Designing a nanobody against a DUF5678 protein

A protein surface that mixes charged and oily side chains poses an awkward chemical problem. Covering the oily groups is favorable, but covering a charge strips away its water, a cost that new polar bonds must repay. The site considered here, on a DUF5678 domain-containing protein from Methanobacteriaceae, is such a mixture. All structures and binding effects below are predicted by computation, not measured in a laboratory.

Target sequence: MDENEEKACEIYQDLKKDYDGVEKVLMEKEDTFCIYADDDTLWKIFEDIEKGVKSIEFNAGANEAHYLRVIP

Starting nanobody: QVQLVESGGALVQPGGSLRLSCAASGFTDDGFFNRWYRQAPGKEREWVAGIRPTGGRTKYEDSVKGRFTISRDDARNTVYLQMNSLKPEDTAVYYCAKYPAILLFSRGSYWGQGTQVTVSS

Predicted structure:
């Protein structure tokens, strides 16, 4: 598992301690992460972390998986 | 200096109750997750409970649901673990941990030194 996949896996496992509905976490770039979950769970995560990150964006395209794009 | 200090651990009989405290100092605070872990002799440290920064929402490990309650007093920067209906299998050192709102590049979970809980007749 490369370093980026390992980081994403660690974040996924930590989020599952606090949230029931996290489906996966992918690393898009060295410092950019995408958190996949249902919308209710994404909203809860957004509220919890928005003040502590540099950038956070809720991405909800029609017929696409929804996710938060986070730059810490 | 950032510090977490646990207290409240004691020897109690089965069926008893204890309240653990985790006092935090030196934090400039935003968006921290608070968790309790425990470690019994010869076992790995296990997650017990967590409380999220917004709305005080909580989650528990299955074996403690209904018996343990995590709570937070933001004015005192203190997190509590109320433990009721204690069993011998709850015997462990209990640790509080404080995680930044985002763990993406943080190695910075902060840990206390632990407080011993012993449940024995």
């Amino acid at each position: 598992m490369d370093e980026n996949e390992e980081k994403a896996c660690e974040i996924y496992q930590d989020l599952k301690k606090d949230y029931d509905g996290v489906e996966k976490v992918l690393m898009e770039k060295e410092d950019t992460f995408c958190i996949y979950a249902d919308d209710d769970t994404l909203w809860k995560i957004f509220e919890d972390i928005e003040k502590g990150v540099k950038s956070i964006e809720f991405n909800a395209g029609a017929n696409e998986a929804h996710y938060l794009r986070v730059i810490p | 200096q950032v510090q977490l200090v646990e207290s409240g651990g004691a020897l109690v009989q089965p069926g008893g109750s204890l309240r653990l405290s985790c006092a935090a100092s030196g934090f400039t605070d935003d968006g921290f997750f608070n968790r309790w872990y425990r470690q019994a002799p010869g076992k790995e440290r296990e997650w017990v409970a967590g409380i999220r920064p917004t709305g005080g929402r909580t989650k528990y490990e299955d074996s403690v649901k209904g018996r343990f309650t995590i709570s937070r007093d933001d004015a005192r920067n203190t997190v509590y673990l109320q433990m009721n209906s204690l069993k011998p299998e709850d015997t462990a050192v209990y640790y509080c941990a404080k995680y930044p709102a985002i763990l993406l590049f943080s190695r910075g979970s902060y840990w206390g030194q632990g407080t011993q809980v012993t449940v024995s007749s």

Numbering is sequential along each chain and follows no antibody scheme. At the start, the binder's CDR1 and CDR2 loops face a polar region that includes target Asp14, Lys17, Asp18, Tyr19 and Asp48. CDR3 reaches a hydrophobic patch around target Ile11, Phe33, Ile49 and Val70. Every swap is in the binder, and each mutant is built from and compared with the running best, initially the starting nanobody.

Q: What happens with Thr54 to Asp, Ile102 to Leu and Leu104 to Asp?

A: Predicted affinity decreases, and the mutant cannot be placed reliably on the target. Thr54 hydrogen bonds to target Asp48, while Leu104 rests against target Ile11 and Phe33. The new carboxylates plausibly meet repulsion at the first spot and oily surroundings at the second. The starting design stays.

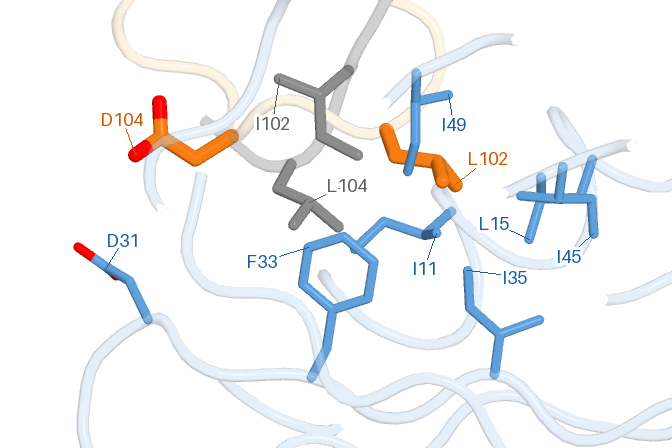
Ile102 to Leu and Leu104 to Asp near target Ile11, Phe33 and Ile49, with old side chains gray, new ones orange and target residues blue. Dashes in these pictures mark polar contacts in a single prediction; the text goes by what most predictions agree on, which may be fewer bonds.

Q: How do Arg52 to Gly and Ala101 to Val fare?

A: The mutant is inferior by the score and is dropped. Arg52 lies against target Asp18 and Tyr19 and bonds to the Asp18 backbone, and Ala101 touches target Ile49. Glycine may loosen CDR2, or branched valine may crowd its neighbor, but there is no dependable structure to check.

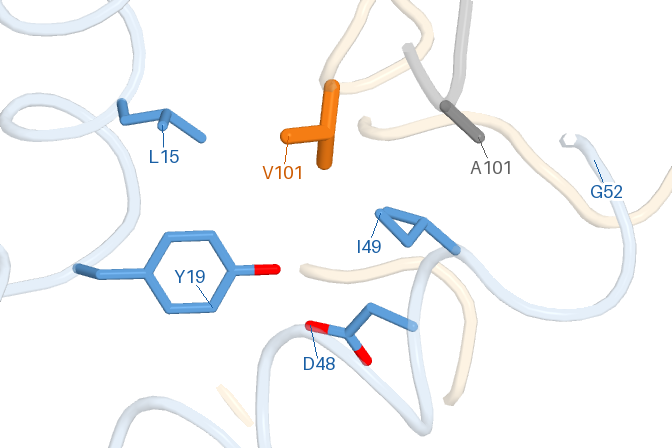
Ala101 to Val beside target Tyr19, Ile49 and Gly52.

Q: What about Phe33 to His, Ile102 to Phe and Phe105 to Leu?

A: Predicted affinity increases greatly, and this becomes the running best. Where Ile102 touches target Val53, Val70 and Pro72, Phe102 reaches across target Leu15, Phe33, Ile35, Ile49, Val53 and Val70. Its broad ring probably covers the hydrophobic patch more completely, with Leu105 alongside on target Ile11 and Phe33.

In the polar region, binder His33 turns a nonpolar contact with target Tyr19 into a hydrogen bond. Binder Tyr99 also gains a hydrogen bond to target Asp18, although Arg52 loses its bond to that residue's backbone. The swaps arrive together, so none can claim the gain alone.

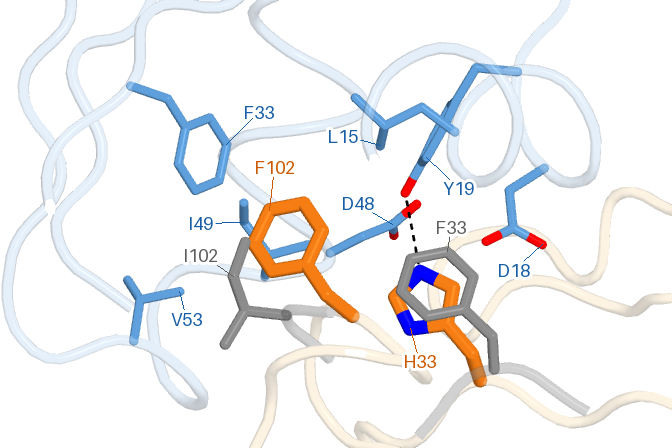
Ile102 to Phe and Phe33 to His among target Leu15, Tyr19, Phe33 and Ile49.

Q: What follows from Lys59 to Asn and Tyr99 to His?

A: By the score, the pair is far inferior, and its binding position is uncertain. Asparagine cannot keep the salt bridge from Lys59 to target Asp20, and histidine may be too short to reproduce the bond from Tyr99 to target Asp18. This mutant alone cannot tell which matters.

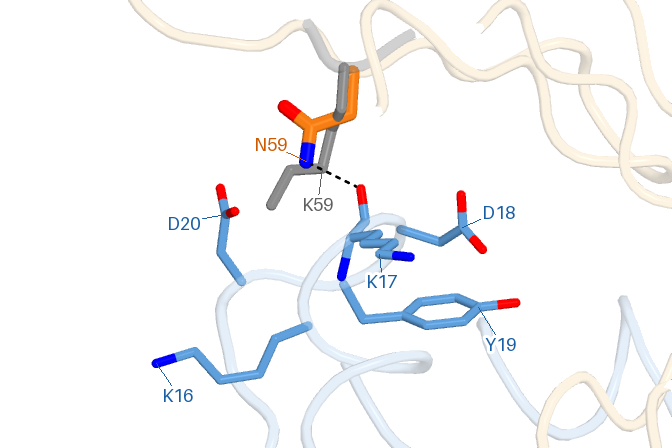
Lys59 to Asn near target Lys16, Asp18 and Asp20.

Q: And Arg52 to Gly with Leu105 to Phe?

A: Predicted affinity decreases sharply, with no trustworthy model of the complex. Glycine removes the side chain lying along target Asp18 and Tyr19. Phenylalanine fits at binder position 105 in the starting design, but might compete for room now that Phe102 is present.

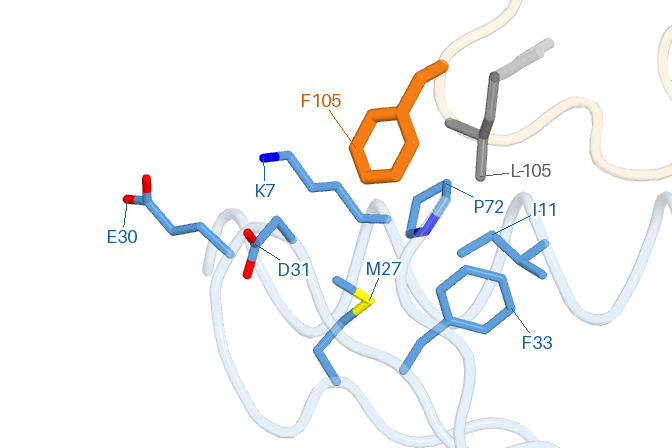
Leu105 to Phe beside target Ile11, Phe33 and Pro72.

Q: What comes of Arg35 to Asn, Arg52 to Leu and Ala101 to Tyr?

A: The result is much inferior by the score and has no settled placement. Arg35 forms salt bridges with target Asp14 and Asp18, which a short, neutral asparagine cannot replace. Tyrosine also adds considerable bulk where Ala101 sits against target Ile49 and Gly52. Either could contribute, as could the change beside target Tyr19 at binder position 52.

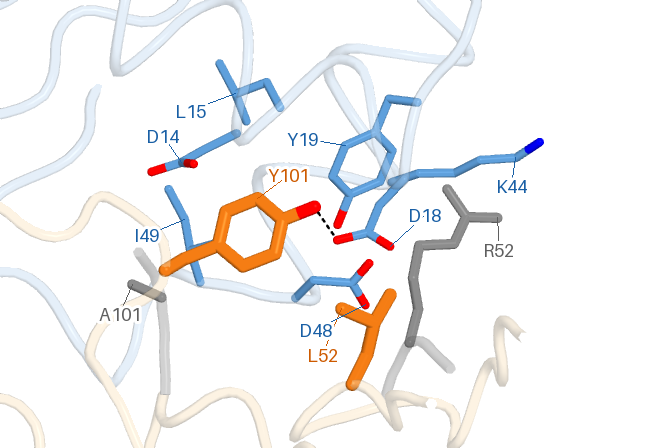
Ala101 to Tyr and Arg52 to Leu near target Asp18, Tyr19 and Ile49.

Q: How does the design respond to His33 to Pro and Thr54 to Val?

A: There is a large decrease in predicted affinity, and the new contacts are unknown. Proline cannot make the His33 hydrogen bond to target Tyr19 and may distort CDR1. Valine keeps the shape of Thr54 but lacks the hydroxyl that bonds to target Asp48.

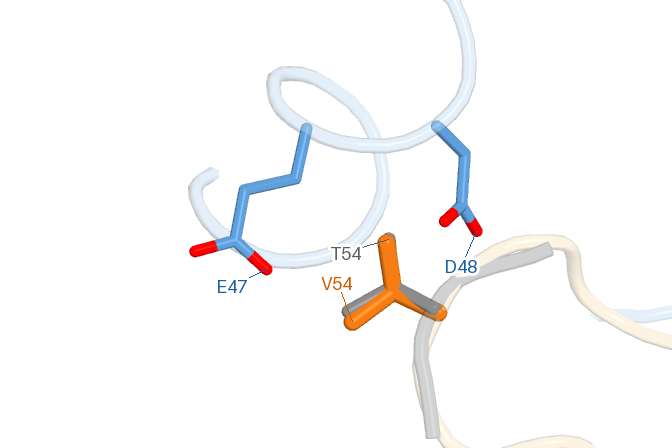
Thr54 to Val beside target Glu47 and Asp48.

Q: What do Arg52 to Thr and Tyr99 to Phe do?

A: They leave the design far inferior by the score, without a reliable bound structure. Threonine shortens the side chain facing target Asp18 and Tyr19, and phenylalanine removes the hydroxyl through which Tyr99 can bond to target Asp18. Another loss involving Tyr99 suggests that this bond matters.

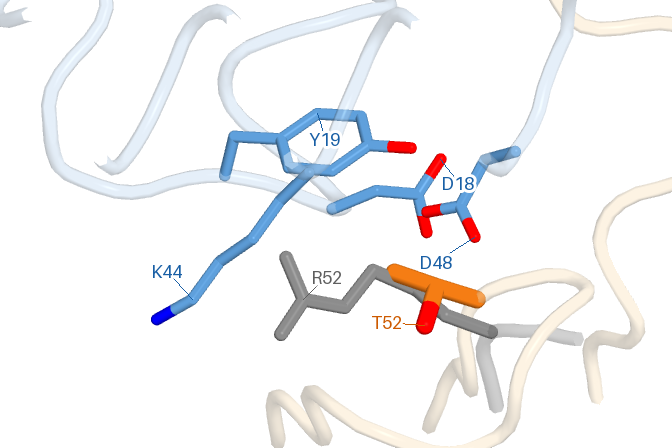
Arg52 to Thr near target Asp18, Tyr19 and Asp48.

Q: Where do Arg52 to Lys and Leu105 to Gln lead?

A: Predicted affinity decreases steeply. Lysine preserves the charge near target Asp18, whereas glutamine puts a polar amide where Leu105 meets target Ile11 and Phe33. Losing that oily contact is a reasonable explanation, though the modelled complex is too uncertain to confirm it.

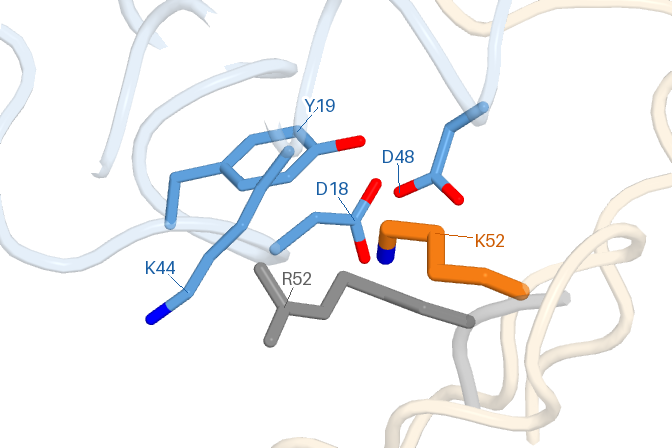
Arg52 to Lys near target Asp18, Tyr19 and Lys44.

Q: What happens with Thr54 to Val and Pro100 to Arg?

A: This mutant is superior by the score, and both swaps join the running best. Val54 gives up the side-chain hydrogen bond to target Asp48 but keeps the backbone one, and nestles against target Glu47 and Asp48. Arg100 touches target Gly52 just as proline does, while binder Arg52 gains a salt bridge to target Asp48. The threonine hydroxyl seems dispensable, which casts suspicion on Pro33 in the earlier Val54 mutant.

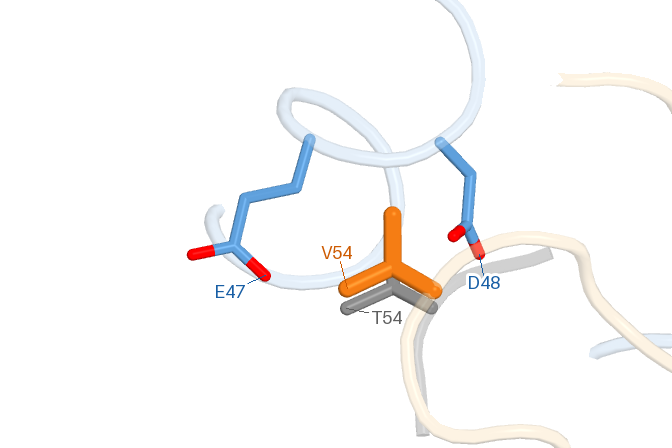
Thr54 to Val with target Glu47 and Asp48.

Q: How about Arg52 to Tyr, Lys59 to Tyr and Ala101 to Trp?

A: Predicted affinity decreases greatly, and no convincing complex emerges. The salt bridges from Arg52 to target Asp48 and from Lys59 to target Asp20 become impossible. The large rings may also be hard to accommodate, especially tryptophan in alanine's place beside target Ile49 and Gly52.

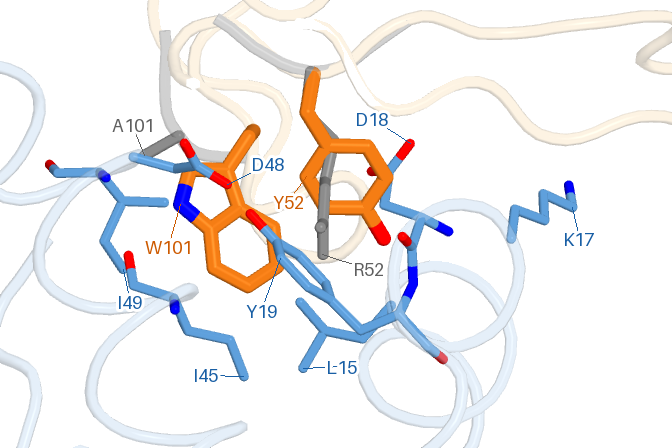
Arg52 to Tyr and Ala101 to Trp, laid onto the earlier design's pose, near target Asp18, Tyr19 and Ile49.

Q: What is the effect of Arg35 to Lys, Tyr99 to Phe and Phe102 to Leu?

A: The mutant is far inferior by the score and cannot be positioned with confidence. Each swap looks conservative but removes something specific. Lysine lacks the forked group with which Arg35 engages target Asp14 and Asp18, phenylalanine cannot hydrogen bond to target Asp18, and leucine offers the hydrophobic patch less surface than Phe102.

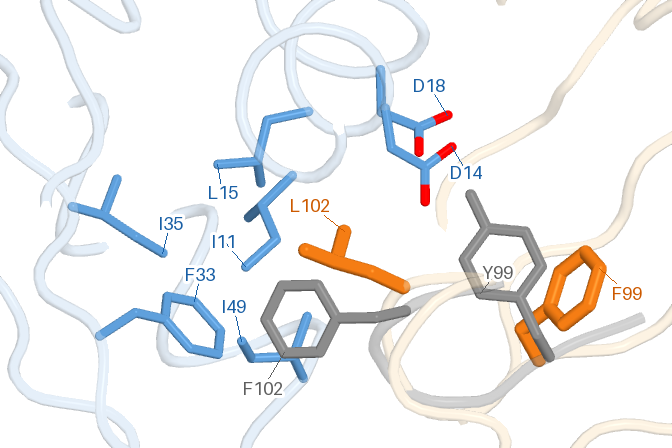
Phe102 to Leu and Tyr99 to Phe among target Leu15, Asp18, Phe33 and Ile49.

Q: What comes of pairing Arg52 to Thr with Lys59 to Asn?

A: Predicted affinity increases, and the pair is carried into the running best. The salt bridges from these positions to target Asp48 and Asp20 disappear. Instead, Thr52 touches target Tyr19, Asn59 hydrogen bonds to the backbone of target Asp18, and binder Arg57 gains contact with target Lys44.

Compact polar residues may cost less to hold in place than long, charged ones. Both swaps appear earlier in losing mutants that also alter Tyr99, which points to the tyrosine in those losses, although the surrounding design has since changed.

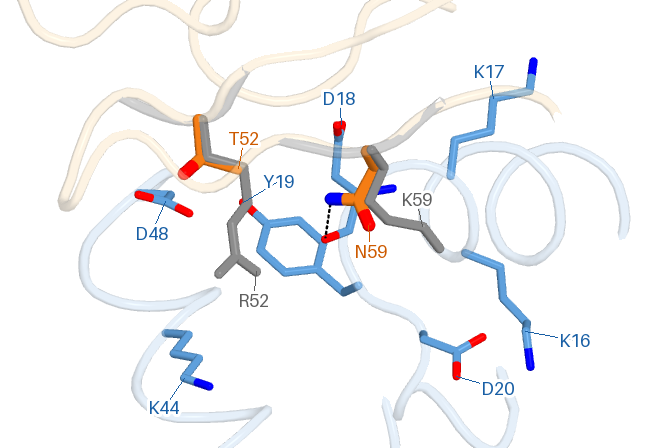
Lys59 to Asn and Arg52 to Thr near target Asp18, Tyr19, Asp20 and Asp48.

Q: How do Val54 to Thr and Leu103 to Thr fare?

A: By the score they are much inferior, with no dependable placement. The contacts do not explain this well, since threonine serves at position 54 in earlier designs and Leu103 only grazes target Asp14. Leucine might help shape CDR3.

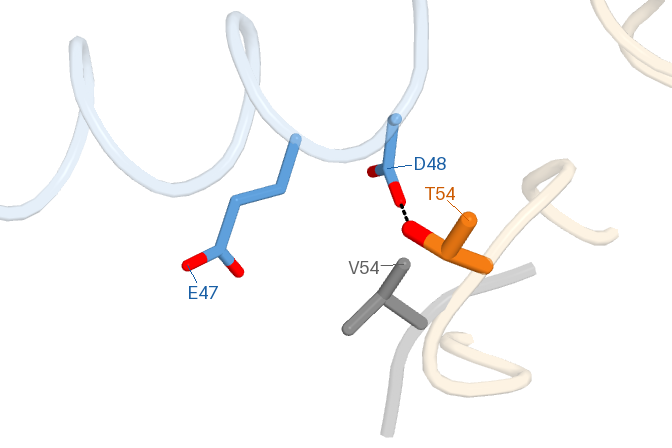
Val54 to Thr beside target Glu47 and Asp48.

Q: What about Arg57 to Tyr, Tyr99 to Glu and Leu104 to Thr?

A: A large decrease in predicted affinity follows. Tyr57 hydrogen bonds to target Glu47 but forfeits the arginine's salt bridge to target Asp48. Glu99 loses the bond to target Asp18, which probably repels it, and Thr104 loses leucine's contacts with target Glu10 and Asp14. Binder His33 also shifts its hydrogen bond from target Tyr19 to Asp18, so the disturbance spreads beyond the swapped residues.

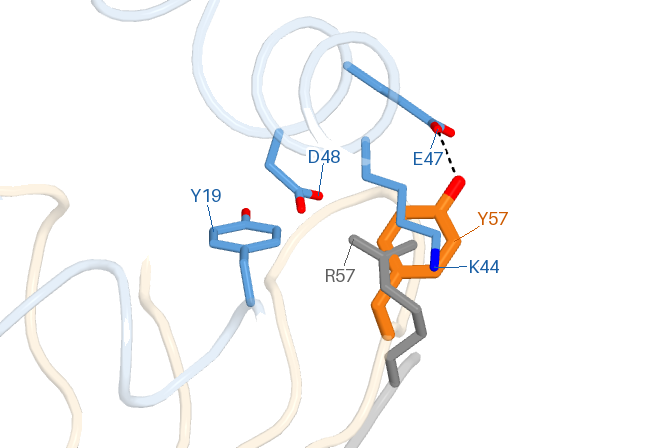
Arg57 to Tyr near target Lys44, Glu47 and Asp48.

Q: What do Arg57 to Asp and Leu105 to Asp bring?

A: The mutant is far inferior by the score. Asp57 turns a like-charge encounter with target Lys44 into a salt bridge, but surrenders the bridge to target Asp48. Asp105 finds no lasting partner where leucine touches target Phe33 and Pro72, and binder Tyr99 switches from target Asp18 to Asp14. The new charge pair apparently cannot offset these changes.

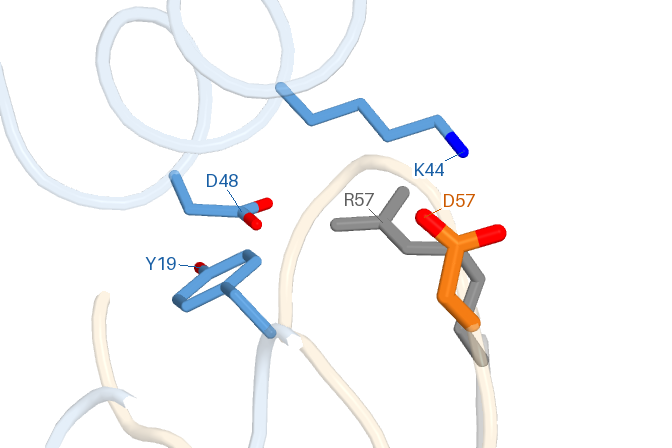
Arg57 to Asp near target Tyr19, Lys44 and Asp48.

Q: And Arg35 to Lys, Ala101 to Met and Leu105 to Glu?

A: Predicted affinity decreases sharply. Lys35 keeps the salt bridges to target Asp14 and Asp18, but not arginine's bond to the Asp14 backbone or its contact with target Lys17. Met101 leaves target Ile49 and Gly52 and merely brushes the polar region. Glu105 loses hold of target Phe33 and Pro72, consistent with a charge being unwelcome on that oily surface.

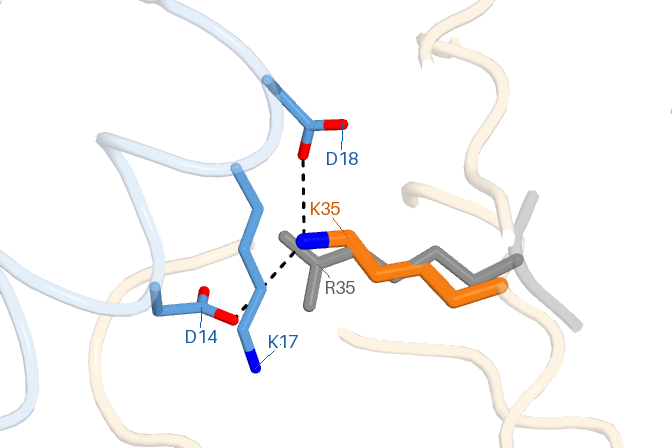
Arg35 to Lys beside target Asp14, Lys17 and Asp18.

Q: What happens with Asn59 to Gly, Leu104 to Val and Leu105 to Ala?

A: This combination is much inferior by the score. Gly59 loses the bond to the backbone of target Asp18, Val104 reaches target Glu10 but no longer Asp14, and Ala105 falls short of target Phe33 and Pro72. These smaller residues probably leave too much of the site uncovered.

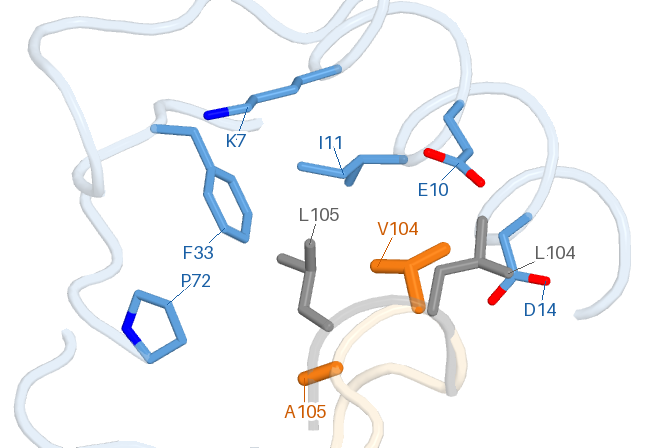
Leu104 to Val and Leu105 to Ala near target Glu10, Asp14, Phe33 and Pro72.

The overall best design carries Phe33 to His, Arg52 to Thr, Thr54 to Val, Lys59 to Asn, Pro100 to Arg, Ile102 to Phe and Phe105 to Leu. It is far superior to the start by the score, and its interface is predicted with confidence.

Final sequence: QVQLVESGGALVQPGGSLRLSCAASGFTDDGFHNRWYRQAPGKEREWVAGITPVGGRTNYEDSVKGRFTISRDDARNTVYLQMNSLKPEDTAVYYCAKYRAFLLLSRGSYWGQGTQVTVSS

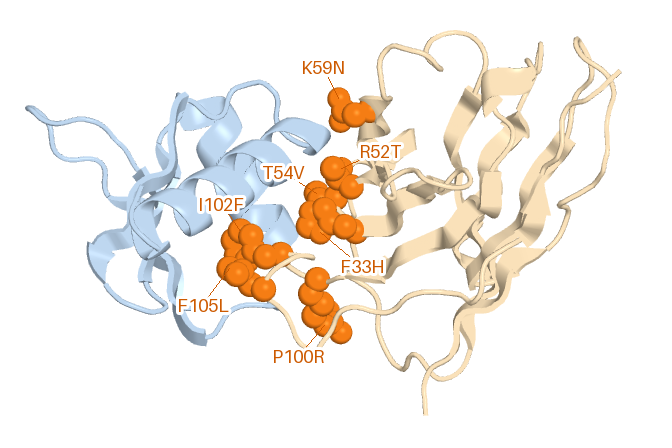
The whole final complex, with the target pale blue, the binder pale orange and side chains that differ from the start as orange spheres.

What this target wants has to be inferred from combined swaps. On the hydrophobic patch, the predictions favor a broad aromatic ring at binder position 102, supported by a small Ala101 and an oily Leu105, with Leu104 long enough to reach target Glu10 and Asp14. In the polar region, they favor Arg35 spanning target Asp14 and Asp18, Tyr99 bonding to target Asp18, and His33 bonding to target Tyr19. In CDR2, they favor compact Thr52, Val54 and Asn59, with Arg57 reaching target Asp48.

The predictions disfavor combinations that enlarge binder position 101, replace Arg35 or Tyr99, or put short, polar or charged side chains at 104 and 105. Overall, they favor covering the oily patch and keeping well-placed hydrogen bonds over simply collecting salt bridges.